The target is an acetyltransferase from Pseudomonas amygdali pv. tabaci.

Target sequence: MNHAQLRRVTAESFAHYRHGLAQLLFETVHGGASVGFMADLDMQQAYAWCDGLKADIAAGSLLLWVVAEDDNVLASAQLSLCQKPNGLNRAEVQKLMVLPSARGRGLGRQLMDEVEQVAVKHKRGLLHLDTEAGSVAEAFYSALAYTRVGELPGYCATPDGRLHPTAIYFKTLGQPT

Starting minibinder: SEREQFEEIMQTLLNQIAEIEEAFKKSGKHEAWHKAKLKSLLDDLAAVVETMANGGTVNEALDRLSGDN

Predicted starting complex, target first:
Amino acid sequence: MNHAQLRRVTAESFAHYRHGLAQLLFETVHGGASVGFMADLDMQQAYAWCDGLKADIAAGSLLLWVVAEDDNVLASAQLSLCQKPNGLNRAEVQKLMVLPSARGRGLGRQLMDEVEQVAVKHKRGLLHLDTEAGSVAEAFYSALAYTRVGELPGYCATPDGRLHPTAIYFKTLGQPT
Amino acid sequence: SEREQFEEIMQTLLNQIAEIEEAFKKSGKHEAWHKAKLKSLLDDLAAVVETMANGGTVNEALDRLSGDN
């Protein structure tokens, strides 16, 4: 039963996880999540999104993890490493997604723990993210000790086209030394 | 307290449910997505209520929900 493994996706392993990642996005959006896509998302667009990650993964500026049973992707998260010379201390957490059928197993927490550990290794002492303001996802990040900064009004459209504010969170890592 | 945290999570879900119900009434378009979102929110609420009723922790309830971003 518990054959799911946390893996960092590389340029070399990308093809193995491509379909599972596209399926994860598709099911997440059509299950009601707001992760940057609209309700008309189809699998062709989901594959195009996956393929669009390849250059940044190969360059090392985007780190991508999955929790997978072989090529069946149950959850994923991304860490975008800031490439500005004056921003090498920060990174952004993106696209944390867990299949509805895989919830209740702590996979979101497992992914966030890995993201934070690797961020420290990359000298990224400041992590930031945003999530839909007023959503239960805010409670998830608060429980992981992220600090709420505030909201940006009208930040993005939910898949049904309604504009929503985003809530911005941050966490400092590796304790300043 | 844990009870206050549970109540806050439940109220957040109830507010989200009300917002989606209103959006569906106003437009009627995106019916499939609205129904999926409502089902997801109702399932989340049921999971939180069940966890609390069984003596579980807030963290256990949150693991049954999504941190999508």
């Amino acid at each position: 039963m518990n054959h799911a493994q946390l893996r960092r996706v590389t340029a070399e392993s990308f093809a193995h996880y491509r379909h599972g990642l596209a399926q994860l996005l598709f099911e997440t959006v059509h299950g009601g999540a707001s992760v940057g896509f609209m309700a008309d998302l189809d699998m062709q667009q989901a594959y195009a999104w996956c393929d669009g990650l390849k250059a940044d993964i190969a360059a090392g500026s985007l780190l991508l993890w999955v929790v997978a049973e072989d090529d069946n992707v149950l959850a994923s998260a991304q860490l975008s490493l800031c490439q500005k010379p004056n921003g090498l201390n920060r990174a952004e957490v993106q696209k944390l997604m867990v299949l509805p059928s895989a919830r209740g197993r702590g996979l979101g927490r497992q992914l966030m723990d890995e993201v934070e550990q690797v961020a420290v290794k990359h000298k990224r002492g400041l992590l930031h993210l945003d999530t839909e303001a007023g959503s239960v996802a805010e409670a998830f990040y608060s429980a992981l000790a992220y600090t709420r900064v505030g909201e940006l009004p009208g930040y993005c459209a939910t898949p049904d086209g309604r504009l929503h504010p985003t809530a911005i969170y941050f966490k400092t890592l590796g304790q300043p030394t | 307290s844990e009870r206050e945290q549970f109540e806050e999570i439940m109220q957040t879900l109830l507010n989200q449910i009300a917002e989606i119900e209103e959006a569906f009434k106003k437009s009627g378009k995106h019916e499939a997505w609205h129904k999926a979102k409502l089902k997801s929110l109702l399932d989340d609420l049921a999971a939180v209520v069940e966890t609390m009723a069984n003596g579980g922790t807030v963290n256990e309830a949150l693991d049954r929900l999504s941190g999508d971003n």

Every structure and outcome here is computed, with no affinity measurement behind it.

## Candidate 1

We begin with binder mutation Trp33→Val, a large predicted loss. From helix 2, tryptophan lies against target Gly32, Ala39, Pro159 and Asp160 and hydrogen-bonds to the Val29 backbone. Valine only grazes this patch, probably because it is too small to span it, and its side chain cannot donate that bond.

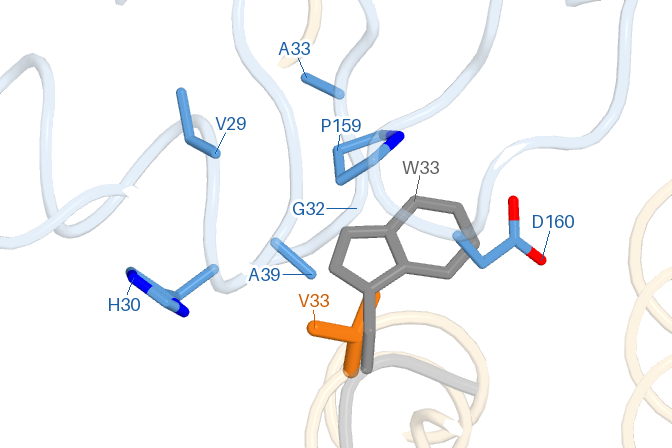
Trp33→Val, with the old side chain gray, the new one orange, and target residues, including Val29, Gly32 and Pro159, blue. The close-ups each come from a single predicted structure, whose polar contacts are dashed; only those that persist from model to model count as bonds in the text.

## Candidate 2

His30→Phe, in the loop before helix 2, gives a predicted loss. Histidine rests on target Asp160, whereas phenylalanine finds no lasting partner. A polar ring may simply make a better neighbor for that carboxylate.

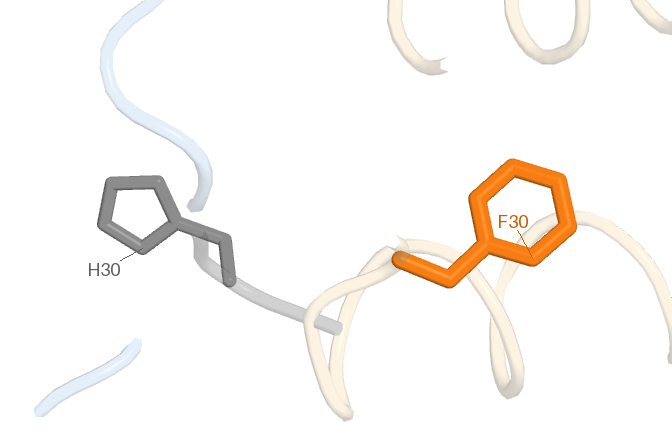
His30→Phe, with the old binder overlaid on the new pose and no target residue near enough to draw.

## Candidate 3

In helix 1, Leu13→Tyr brings a predicted loss. Both side chains touch target Val136, so that contact explains little. The larger ring may shift the binder, since its Ile9 and Leu62 both leave target Ala139.

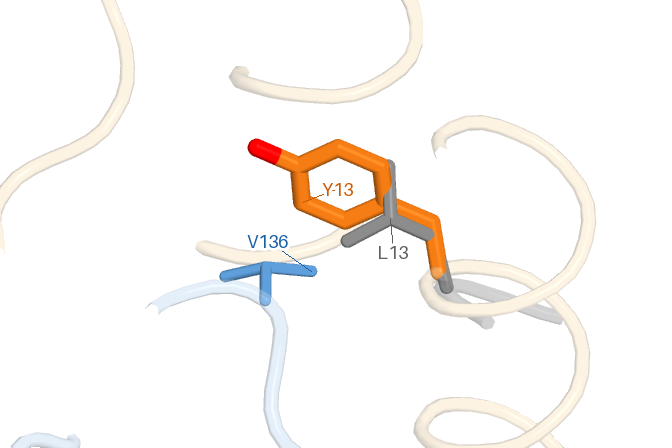
Leu13→Tyr beside target Val136.

## Candidate 4

At the binder's tail end, Asn69→His leaves the prediction about level. Asparagine hydrogen-bonds to target Tyr141 and the backbone of Lys95 and Leu96. Histidine holds that strand through its own backbone and swaps Tyr141 for Asp130, apparently an even trade.

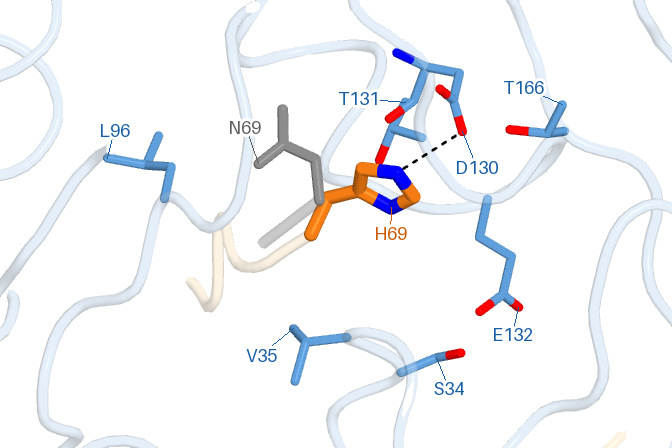
Asn69→His among target Leu96, Asp130 and Thr131.

## Candidate 5

Now take Glu19→Asp, Ala23→Asp, Leu62→Val and Asn69→Glu together: there is no clear predicted change. The salt bridge to target Arg162 passes from binder position 19 to 23, and Val62 no longer reaches target Phe140. Glu69 pairs with target Lys95 but sits near the acidic Glu92 and Asp130. These effects may cancel, though we cannot separate them.

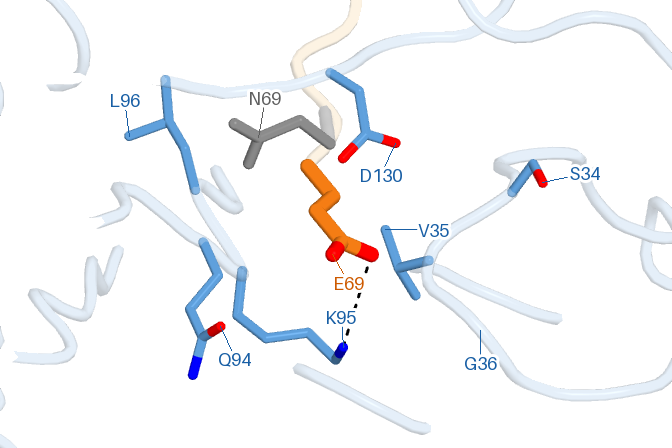
Asn69→Glu near target Gln94, Lys95 and Asp130.

## Candidate 6

Combining Thr12→Gln, His30→Met, Ala36→Leu and Arg64→Ser produces a large predicted loss. Originally, Thr12 touches target Ser135 and Val136, while the others touch target Asp160, Gly31 and Gly104, respectively. The mutated binder cannot be placed reliably, so we can neither read its contacts nor blame one mutation.

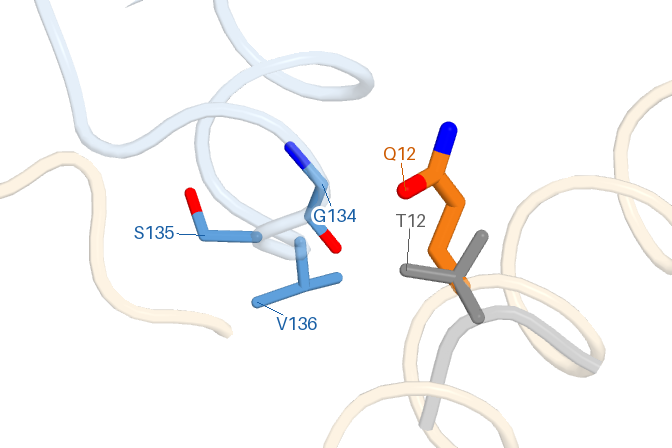
Thr12→Gln with target Gly134, Ser135 and Val136.

## Candidate 7

Asn69→Gln is predicted to be neutral. The longer amide keeps the bond to target Tyr141 and reaches Leu129 and Asp130. Meanwhile, binder Gly67 and Asp68 lose backbone hydrogen bonds to the target, perhaps offsetting the extra reach.

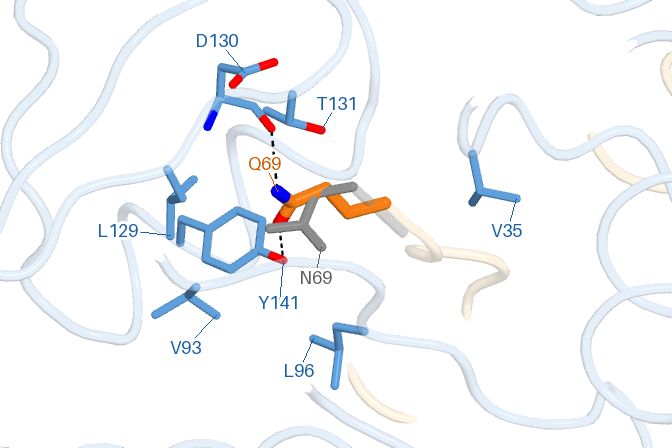
Asn69→Gln among target Leu129, Asp130 and Tyr141.

## Candidate 8

A predicted loss follows from Gln16→Asn in helix 1. Glutamine leans on target Ser135 and hydrogen-bonds to the Val136 backbone; asparagine bonds to the Gly134 backbone instead. The amide group is the same, so the length of the side chain probably matters here.

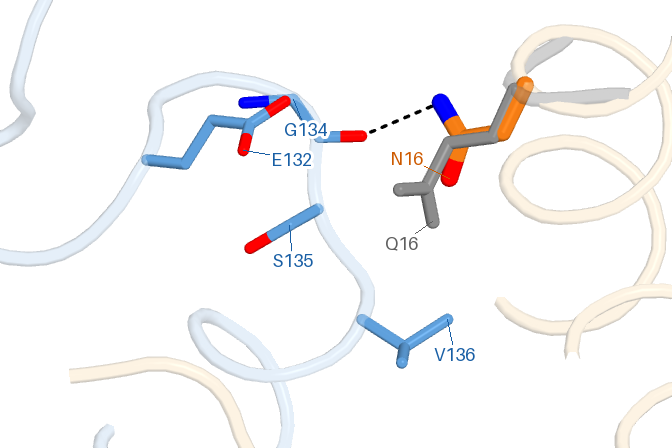
Gln16→Asn beside target Gly134, Ser135 and Val136.

## Candidate 9

With Ala23→Glu, farther along helix 1, the prediction hardly moves. Alanine merely touches target Arg162, while glutamate adds a salt bridge to it and a hydrogen bond to target His164. But binder Glu19 loses its own bridge to Arg162, so the charge pairing seems only to relocate.

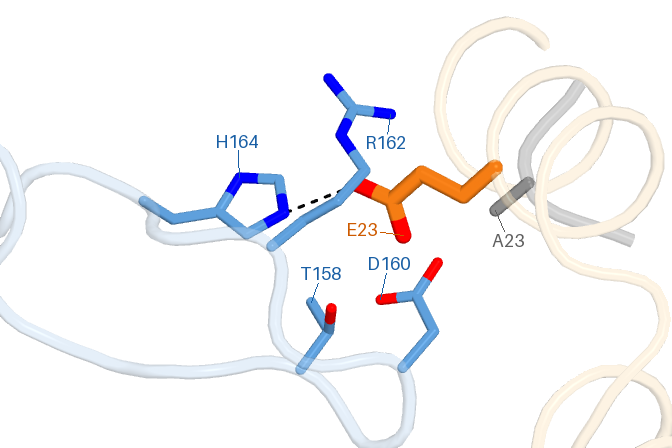
Ala23→Glu near target Arg162 and His164.

## Candidate 10

Ser66→Tyr, in the tail, yields neither a predicted gain nor a loss. Serine hardly meets the target; tyrosine lies against its Gly32, Ala33 and Arg103 and bonds to the Thr28 and Ala33 backbones. Binder Gly67 and Asp68 again give up backbone bonds, which may be the price of fitting the ring.

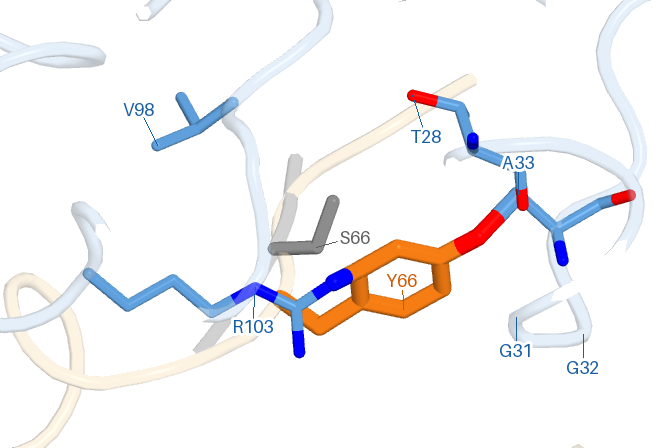
Ser66→Tyr among target Thr28, Ala33 and Arg103.

## Candidate 11

Ile9→Met, Ala23→Trp, Asp63→Tyr and Gly67→Trp together come out about even in the prediction. Trp67 enters a largely hydrophobic target pocket, lined by Leu96, Val98, Gly108, Ala137 and Phe140, which glycine cannot fill. Trp23 adds a bond to the backbone of target Asp160. However, Met9 loosens from target Ala139, and Tyr63 replaces the salt bridge to target Arg109 with a hydrogen bond. A useful mutation could be masked in such a mixture.

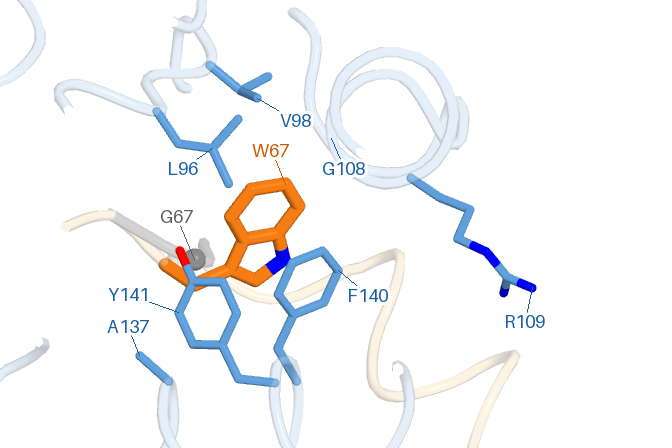
Gly67→Trp among target Leu96, Val98 and Phe140.

## Candidate 12

On helix 3, Leu62→Phe results in a predicted loss. The ring keeps leucine's contacts with target Ala139 and Phe140 and adds Ala143, but binder Ile9 comes away from Ala139. Crowding is possible, though the contacts alone don't settle it.

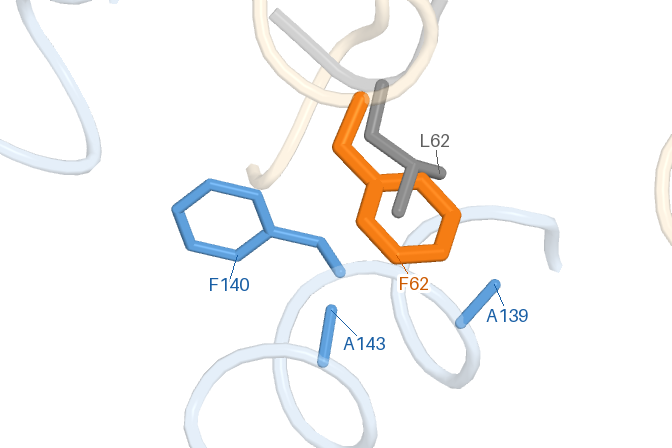
Leu62→Phe against target Ala139, Phe140 and Ala143.

## Candidate 13

For Gln16→Ile, Trp33→Leu, Asn59→Met and Leu65→Trp, the predicted loss is large. No trustworthy arrangement of the complex emerges. Positions 16 and 33 have already proved sensitive, and neither new side chain can hydrogen-bond to the target backbone. They are plausible suspects, but disturbing Asn59 on target Arg109, or Leu65 on target Val136, could also contribute.

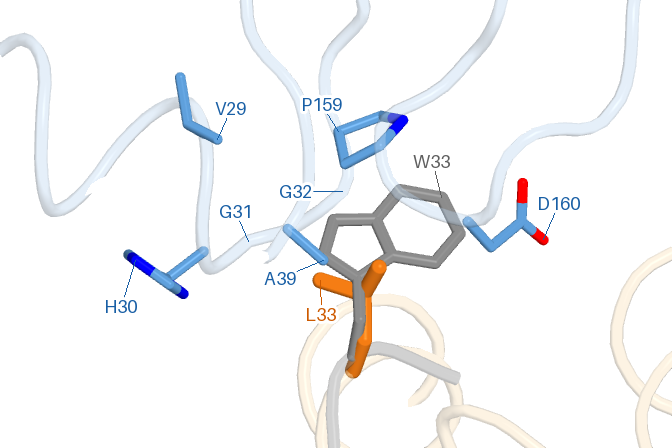
Trp33→Leu with target Val29, Gly32 and Pro159.

## Candidate 14

Asn69→Ser makes little predicted difference. Serine gives up packing against target Thr131 but still bonds to Tyr141 and, backbone to backbone, to Leu96. Reliance on the main chain may help explain why this position tolerates such different residues. Our starting sequence remains the best design so far.

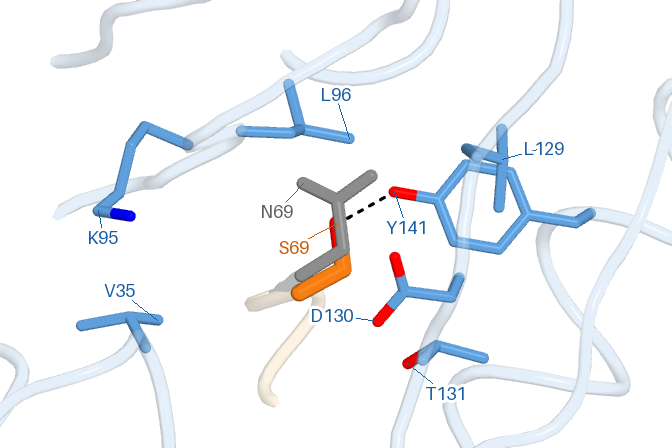
Asn69→Ser near target Leu96 and Tyr141.

## Candidate 15

Lys37→Arg, on helix 2, gives a slight predicted gain. Arginine keeps lysine's packing and hydrogen bond at target Gly32 and adds a salt bridge to target Glu132. Its longer, broader charged end probably lets it serve both sites, while the nearby positive charge of target Arg162 may limit the benefit. We carry Arg37 forward.

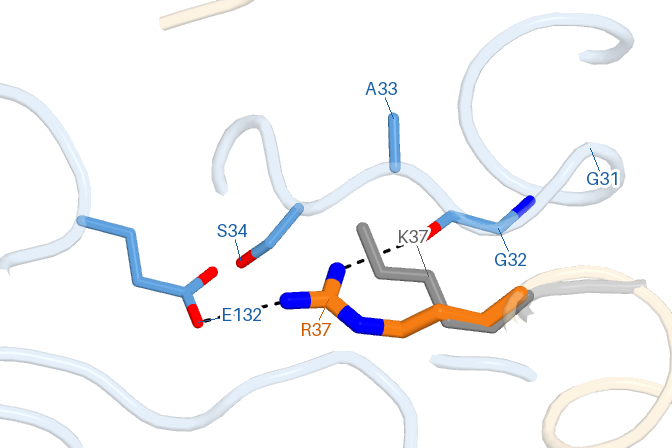
Lys37→Arg with target Gly32 and Glu132.

## Candidate 16

Adding Ile9→Leu, His34→Thr, Arg64→Gln and Asn69→Gln leads to a predicted loss against the best design so far. Position 9 moves from target Ala139 to Val136, Gln64 still touches target Gly104, and Thr34 loses histidine's hydrogen bond to target Asp160. Gln69 alone was neutral earlier, so suspicion falls on the others, perhaps Thr34. None is kept.

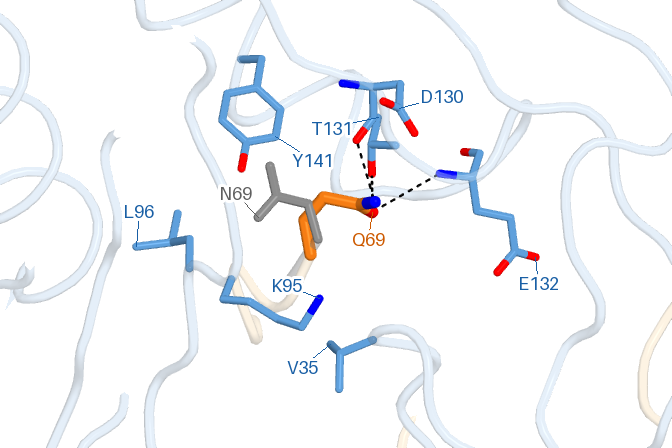
Asn69→Gln among target Lys95, Asp130 and Thr131.

## Candidate 17

In the tail, Gly67→Tyr delivers a predicted gain. Glycine offers just a backbone bond to target Tyr141. Tyrosine settles among target Leu96, Val98, Gly108, Ala137 and Phe140 and hydrogen-bonds to the Gly108 backbone. Burying a ring while satisfying a polar group likely explains the gain. Recall that tryptophan reaches this same pocket in candidate 11, where its own effect cannot be read. Tyr67 joins Arg37 in the best design so far.

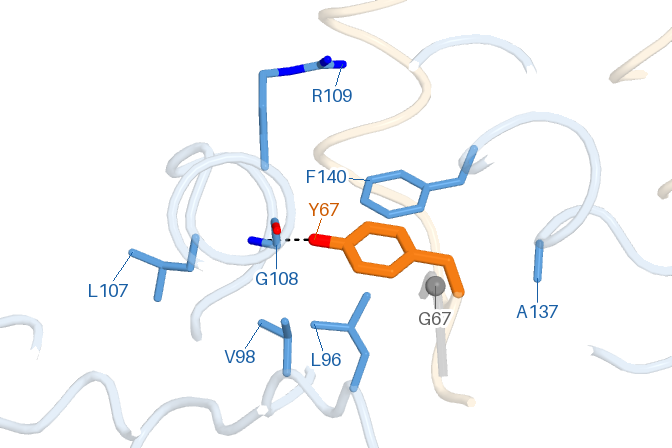
Gly67→Tyr among target Leu96, Val98, Gly108 and Phe140.

## Candidate 18

Together, Ile20→Thr, Asp44→Ser, Asn59→Asp and Leu65→Ala make a slight predicted gain. Positions 20 and 44 have little target contact before or after, and Ala65 still touches target Val136. Asp59 turns a simple contact with target Arg109 into a salt bridge. Binder Glu19 also loses both its repulsion from target Glu132 and its bridge to Arg162. The new charge pair may help, but no mutation is isolated, and all four are kept.

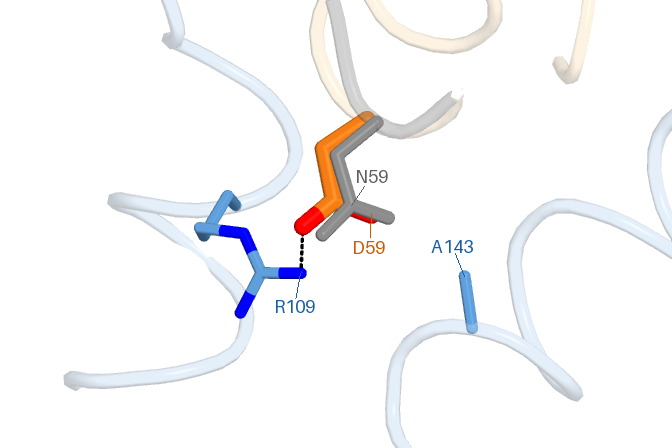
Asn59→Asp near target Arg109 and Ala143.

## What this target wants

That brings us to the best design overall, a large predicted gain over the start, with a confidently modelled interface. It carries Ile20→Thr, Lys37→Arg, Asp44→Ser, Asn59→Asp, Leu65→Ala and Gly67→Tyr.

Final sequence: SEREQFEEIMQTLLNQIAETEEAFKKSGKHEAWHKARLKSLLDSLAAVVETMANGGTVDEALDRASYDN

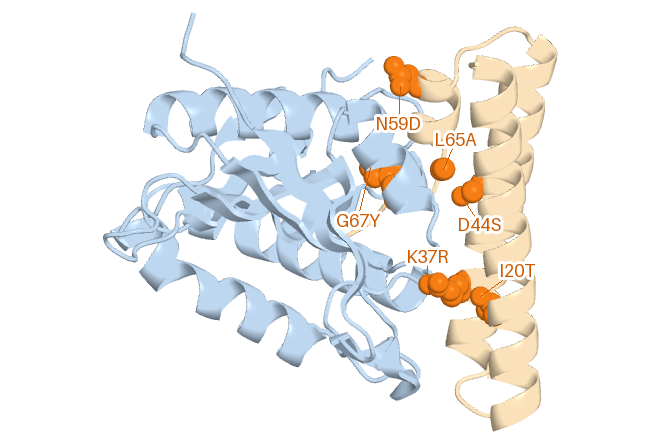
The final complex, with the target pale blue, the binder pale orange, and side chains that differ from the start as orange spheres.

So what should we take away? The predictions favor aromatic side chains that both pack and hydrogen-bond to the target backbone: binder Trp33 by target Val29 and Gly32, and Tyr67 in the pocket by target Leu96 and Phe140. They favor glutamine's reach at binder position 16, and histidine at 30, possibly also 34, against target Asp160. Leucine suits positions 13 and 62, facing the target helix that carries Val136 and Ala139.

Charge appears to offer smaller benefits: arginine at binder position 37 for target Glu132, and perhaps aspartate at 59 for target Arg109. Binder position 69 accepts several polar side chains.

The predictions argue against shrinking binder Trp33, shortening Gln16, putting phenylalanine at 30 or 62, or putting tyrosine at 13. New contacts that displace old ones, as at 23 and 66, bring no clear predicted gain, so look for unfilled space and unpaired charges that the binder can reach while keeping its existing hold.